Refining a minibinder against a bacterial addiction module antidote protein

The starting design was a helical minibinder of 91 residues, modelled with its first and fourth helices lying against a bacterial addiction module antidote protein. All structures and outcomes here came from computation, and none from an assay.

Target sequence: MNSGTSRPHDEAVVEMLKADPEFANEYLAVALEQADQPGGQQALLAALRHIAEAQGMSAVAERAGMPRESLYRALSPRGNPTLKTWLAVLNATGLHLSVVRPH

Starting binder sequence: SNLPKLLIRLYMIYERFISFFENGDPDSQESLKDFLNEAIEEAVSGNNEDIAELFKKLLEIVEKGEDDEDSEVEFEETFDEIFEKILEKLQ

Folding the sequences together gives this model.
Amino acid sequence: MNSGTSRPHDEAVVEMLKADPEFANEYLAVALEQADQPGGQQALLAALRHIAEAQGMSAVAERAGMPRESLYRALSPRGNPTLKTWLAVLNATGLHLSVVRPH
Amino acid sequence: SNLPKLLIRLYMIYERFISFFENGDPDSQESLKDFLNEAIEEAVSGNNEDIAELFKKLLEIVEKGEDDEDSEVEFEETFDEIFEKILEKLQ
């Protein structure tokens, strides 16, 4: 029986993102690359959630223009945010999408 | 480096592990095997053979299909070792 109620490694990833914000770019980029793989959408939501947690969920929600509860729900493991919501959260974390061609 | 890819794959594996041990879902077992094989391939292609060997240990546990407490502990201990090794290499 697990005495910790959250997944034990989420906290370690959040701490790493606080210590090295440039890792956030690579982390999200890889999650986006894998988004069409099995489990990829859940991993993408988790990556953005970890980035948001590293910056502070309340602060991110405020910058995204949404209630904190809505942000938690949108980035939850079963979340399915609209494109608008996803972009708002991404921008609120200081990130934006660009398009590259694979070689 | 492919370490961010391995970290993402590790989270995909963890989600299916929880579902497998909590629910005994055969689809979760098959997905977990798929995720593990993909993680092994990624680790090998990135010259992270030590990590690949640890993912193979997870795959062996999953392939036995036992959901008892000993199998769960073995999985979690090996999972923790992979995570720590990825973090160490990212430093």

On binder helix 1, P4, K5, L7 and I8 covered the target's F23, E26, Y27, V30 and A31, with Y11, M12 and Y14 extending the interface. Helix 4 laid F79, D80, F83, L87 and L90 along the target's H9, V13, M16 and F23, while F35 of helix 2 met target P38. Each mutant was built from and compared with the reference, the best design so far. Below, residues belong to the binder unless assigned to the target.

The first mutant was I8E+F83H. I8 had rested against target Y27, V30 and A31, and F83 against target H9 and V13. Predicted binding was far weaker, and the binder could not be placed reliably. Burying a charge or a polar ring against these largely nonpolar surfaces was probably costly.

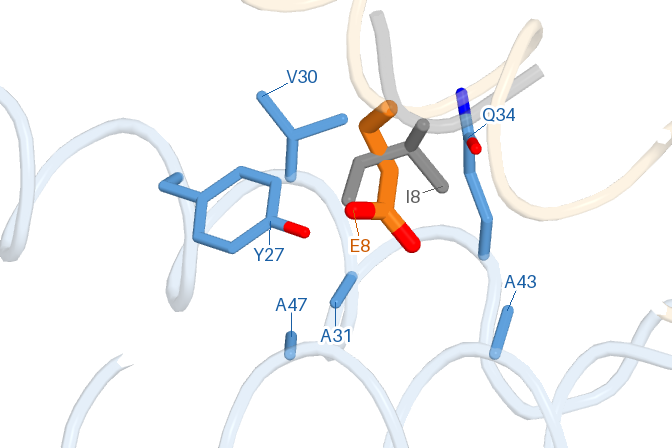
I8E near target Y27, V30 and A31, with the old side chain gray, the new one orange and target residues blue. Dashes in these pictures mark polar contacts in a single prediction; the description keeps to bonds found in a majority of the models.

R9E+D80E changed an arginine that grazed target Q34 and an aspartate hydrogen-bonded to target H9. The pair was predicted to destabilize the complex. No dependable pose emerged, so contacts could not explain the loss, although the charge reversal at position 9 was the more drastic chemical change.

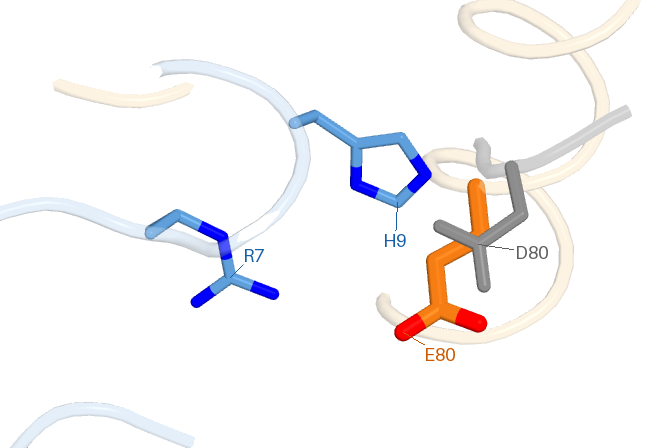
D80E beside target R7 and H9.

In I8W+Y11Q, the isoleucine facing target Y27, V30 and A31 was replaced along with the tyrosine touching target V13 and H50. Predicted binding was much weaker, and the pose became uncertain. Tryptophan may have been too bulky, and glutamine may have offered too little nonpolar surface.

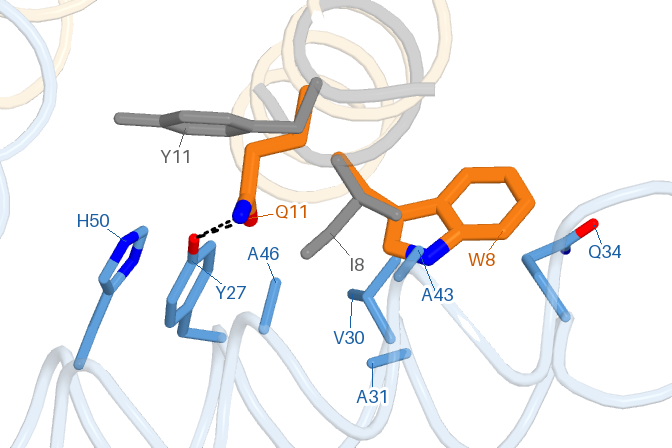
I8W+Y11Q among target Y27, V30, A31 and H50.

R9K+F79L altered the light touch of R9 on target Q34 and the packing of F79 against target H9. Predicted binding was about the same, and the reference stood. K9 still brushed target Q34, while L79 made no lasting target contact, suggesting that the aromatic ring there was dispensable.

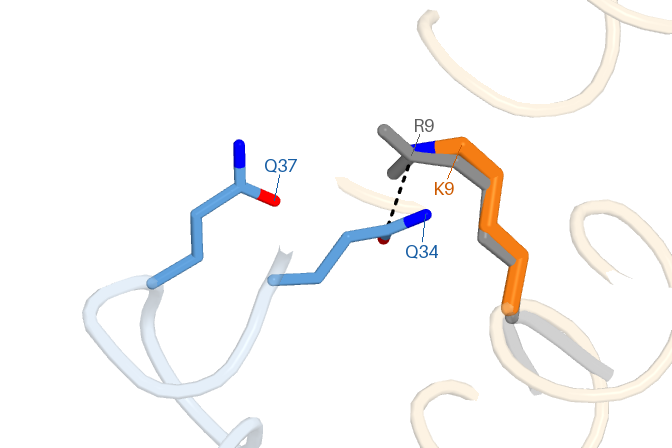
R9K beside target Q34 and Q37.

D80G+L87I replaced the aspartate bonded to target H9 and the leucine lying on target M16. Predicted stability hardly moved, and neither swap was kept. I87 still met target M16, G80 only skimmed target H9, and M12 left target A43. The D80 hydrogen bond apparently contributed little.

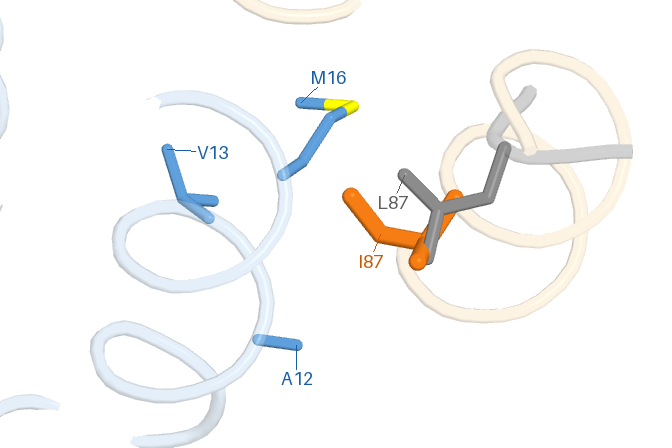
L87I near target A12, V13 and M16.

Next came P4R+I8F. P4 had sat against target F23 and E26, beside the patch of target Y27, V30 and A31 covered by I8. Predicted binding weakened, with no trustworthy pose. Both new side chains were larger and may have crowded this face of helix 1.

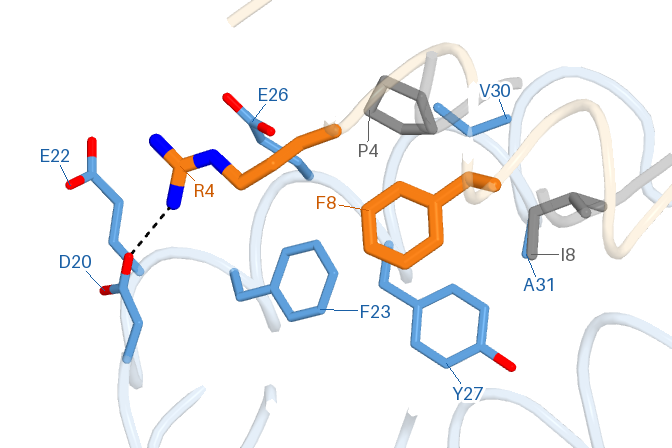
P4R+I8F facing target F23, E26, Y27, V30 and A31.

P4A+R16F changed the same proline on target F23 and E26, plus an arginine with no steady target partner. Predicted binding was stronger, and this mutant became the reference. A4 kept the proline's contacts, F16 reached target P38 and G39, and S1 gained a backbone hydrogen bond with target E26, though M12 lost target A43. The added nonpolar contact, a more regular helix with alanine, or both may have helped.

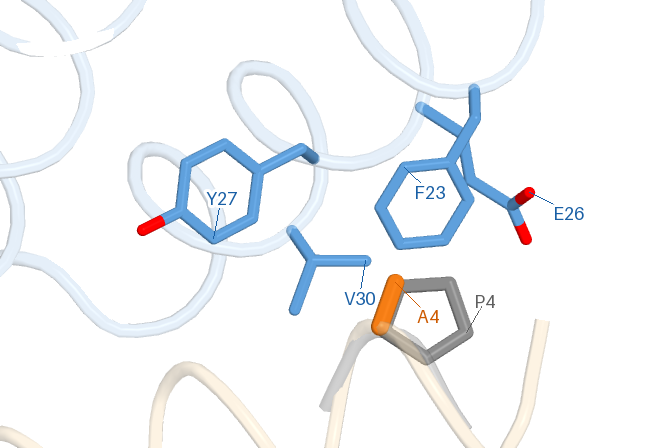
P4A beside target F23, E26, Y27 and V30.

Y11P+L90Y acted on a tyrosine that now hydrogen-bonded to target D10 and touched target H50, and a leucine against target M16 and F23. It was predicted to destabilize the complex. The pose shifted, with P11 still on target H50 and Y90 trading its packing for a hydrogen bond to target D20. Proline likely strained helix 1, and the polar bond may have been a poor exchange.

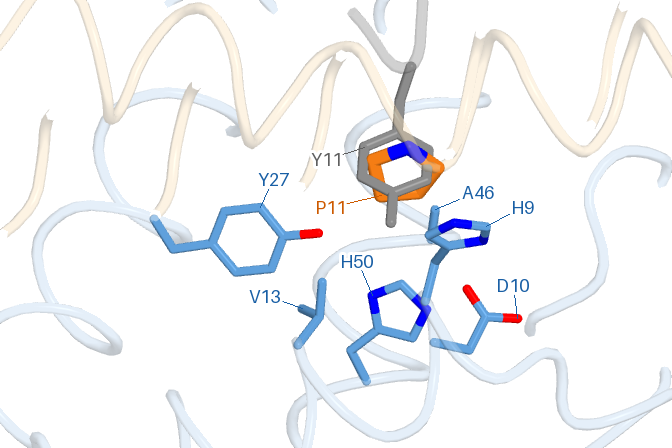
Y11P among target H9, D10, V13 and H50.

Before the swaps M12Q+E15I, M12 lay on target G40 and E15 on target Q42. Predicted binding was essentially unchanged, so the reference stayed. I15 kept target Q42, Q12 made only glancing contacts around the target's P38 loop, and L7 lost target V13. Both positions seemed tolerant, unless opposing effects cancelled.

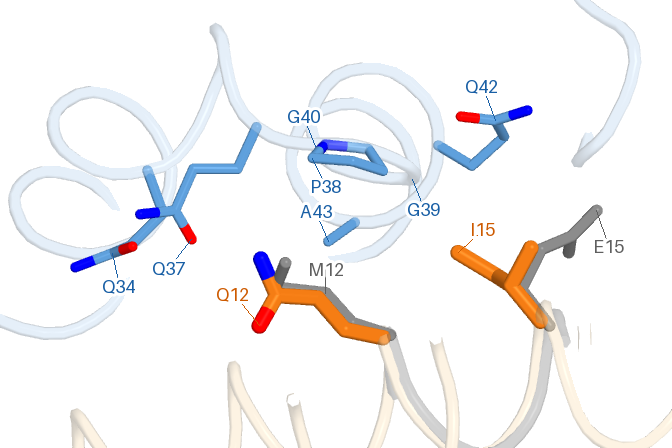
M12Q+E15I near target P38, G40, Q42 and A43.

F83L+L87A shrank two helix 4 residues, then touching target H9 and V13 respectively. The swaps were predicted to stabilize the complex and were carried forward. L83 met target H9 and M16, and A87 met target M16. Elsewhere, L7 gained target F23, F79 gained target H9, and Y11 exchanged its bond to target D10 for contact with target V13. Smaller side chains may have let the helices settle closer to the target.

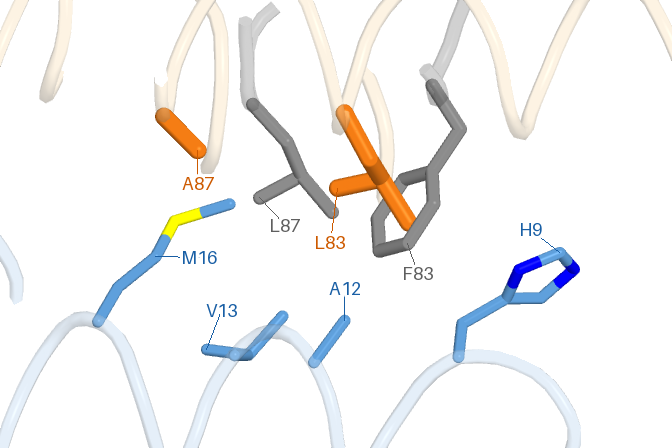
F83L+L87A against target H9, A12, V13 and M16.

Y11L+F16M removed two aromatic rings, the first on target V13 and H50, the second on target P38 and G39. Predicted binding strengthened, giving a new reference. L11 lay against target H9 and Y27, whereas binder M16 merely grazed target P38. A better fit for leucine was plausible, but neither swap was tested alone.

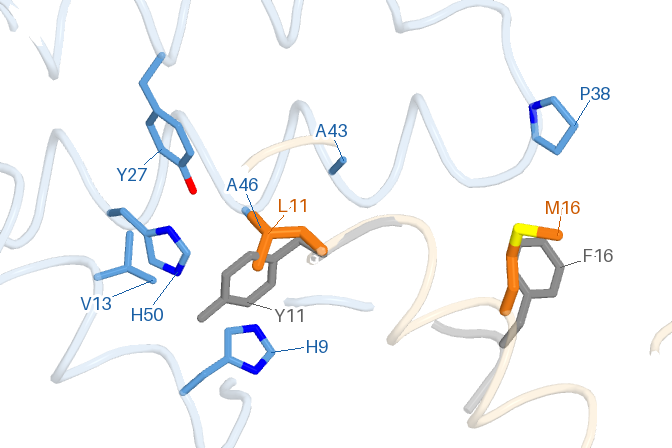
Y11L+F16M with target H9, Y27, P38 and H50.

M16K+F79G replaced that methionine near target P38 and the phenylalanine on target H9. Predicted binding was far weaker. Neither new residue held a target contact; L11 lost target Y27, and L83 and A87 lost target M16, despite gains by L3 and A4. Since leucine at 79 had been tolerated without touching the target, glycine may have loosened helix 4 itself. Lysine may also have suited target P38 poorly.

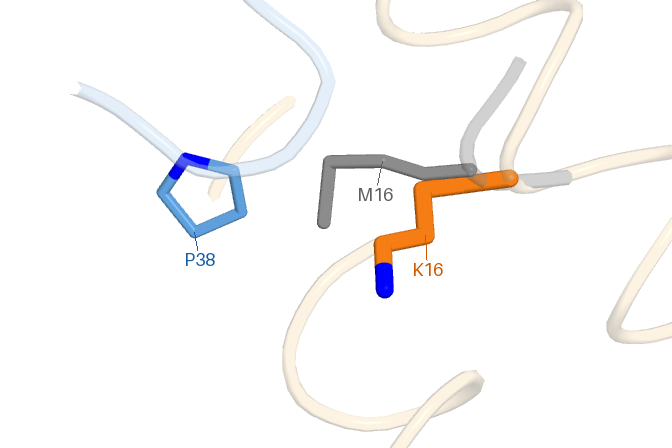
M16K beside target P38.

In I8L+Y14Q, the outgoing isoleucine had touched target Y27, V30, A31 and Q34, and the tyrosine target R7, P8 and H9. The complex was predicted to be less stable. L8 kept the same partners, but Q14 retained only a faint contact with target H9. Lost tyrosine packing was the visible candidate, though leucine's different shape could also have mattered.

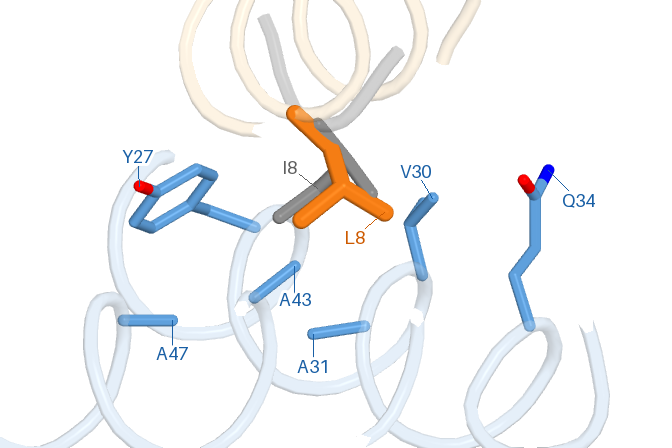
I8L among target Y27, V30, A31 and Q34.

S1T+L7P changed the serine hydrogen-bonded to target E26 and the leucine nestled among target V13, F23 and Y27. It was predicted to destabilize the complex severely, and no reliable pose remained. Proline was the likelier cause, since it lacks the backbone hydrogen a helix needs and cannot reach as far as leucine.

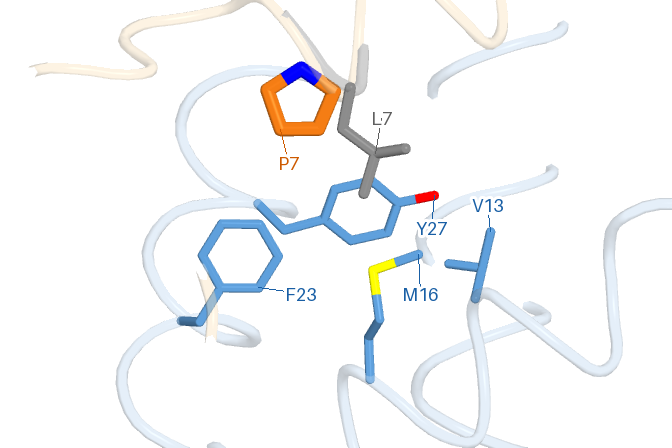
L7P, laid onto the earlier design's pose, near target V13, M16, F23 and Y27.

K5L+S31I involved a lysine on target V30 and a helix 2 serine without a regular target contact. Predicted binding was stronger, and both swaps entered the reference. L5 stayed on target V30, and I31 reached target P38. Valine and proline offer nonpolar surfaces, which probably suited these hydrocarbon side chains.

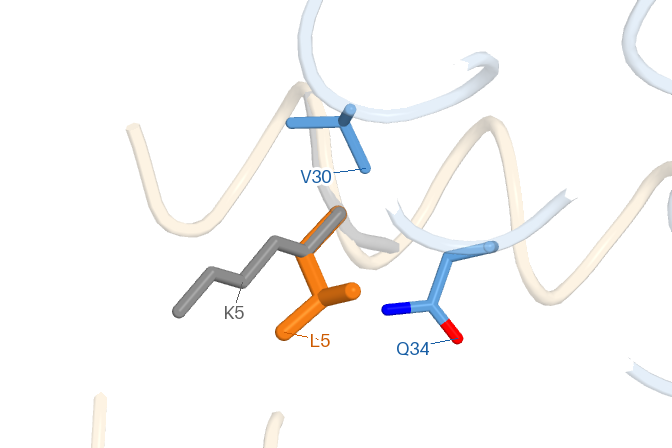
K5L beside target V30 and Q34.

I8D+E22T exchanged the isoleucine on target Y27, V30, A31 and Q34 and a glutamate that skimmed target S3. Weaker predicted binding followed. D8 kept only target V30 and A31, T22 had no steady partner, and contacts along helix 4 rearranged. Short, charged aspartate likely covered the nonpolar patch poorly.

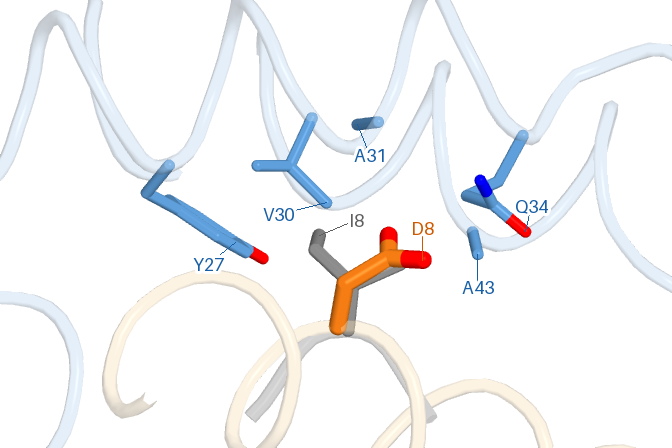
I8D facing target Y27, V30, A31 and Q34.

I8M+L90E varied the same isoleucine together with the leucine on target M16 and F23. The pair was predicted to destabilize the complex. M8 kept target Y27, V30 and A31, trading target Q34 for A43. E90 left target M16 and sat close to target D20, and several contacts elsewhere lapsed. Repulsion between the two acids was a likely contributor, leaving methionine's share unclear.

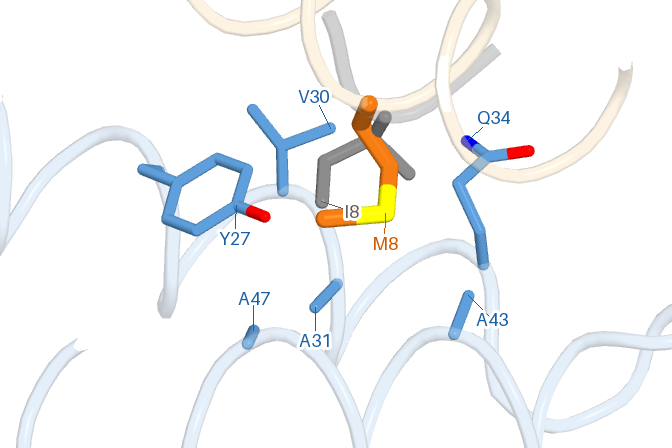
I8M among target Y27, V30, A31, Q34 and A43.

L32A+F35Y changed two helix 2 residues: L32 had no consistent target contact, and F35 leaned on target P38. Predicted binding was stronger, and the mutant became the reference. A32 remained without a partner, while Y35 hydrogen-bonded to the backbone of target P38. R9 gained hydrogen bonds to target Q34 and Q37, although L11 and Y14 lost some packing. The added polar bonds may have anchored the target's loop.

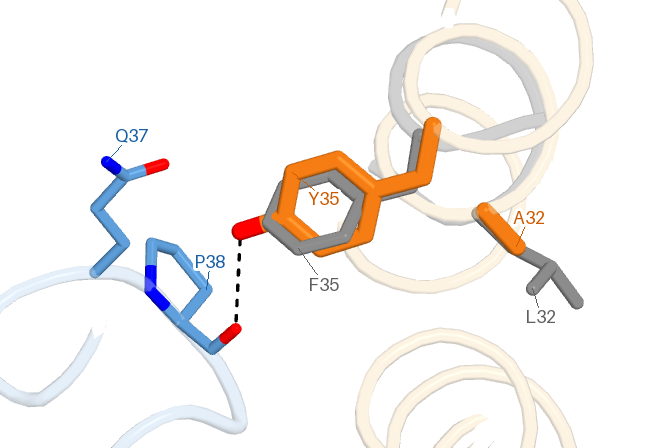
L32A+F35Y near target Q37 and P38.

That mutant was the best design overall, with predicted binding far stronger than at the start and a confidently modelled interface. It carried P4A+K5L+Y11L+R16M+S31I+L32A+F35Y+F83L+L87A.

Final binder sequence: SNLALLLIRLLMIYEMFISFFENGDPDSQEIAKDYLNEAIEEAVSGNNEDIAELFKKLLEIVEKGEDDEDSEVEFEETFDEILEKIAEKLQ

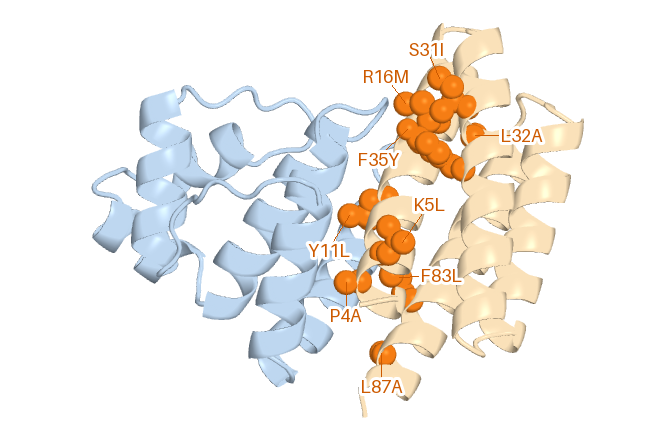
The whole final complex, with the target pale blue, the binder pale orange and side chains that differ from the start as orange spheres.

Because swaps always came in pairs, preferences at single positions remained inferences. The predictions favored a compact nonpolar face on helix 1, with A4, L5, L7, I8 and L11 covering the target's F23, Y27, V30 and A31; no mutant that replaced I8 matched its reference. On helix 4 they favored modest nonpolar side chains, L83, A87 and L90, around target M16. Near target P38 they favored nonpolar residues at 16 and 31 and a hydrogen-bonding tyrosine at 35, while S1 and R9 supplied polar bonds to target E26, Q34 and Q37. Positions 12, 15 and 80 appeared more forgiving.

The predictions argued against charges or large rings at 8, proline at 7 or 11, glycine at 79, lysine at 16, glutamine in place of Y14, and acids at 9 or 90. In these models, the target wanted intact helices carrying well-fitted aliphatic side chains, with hydrogen bonds around the rim.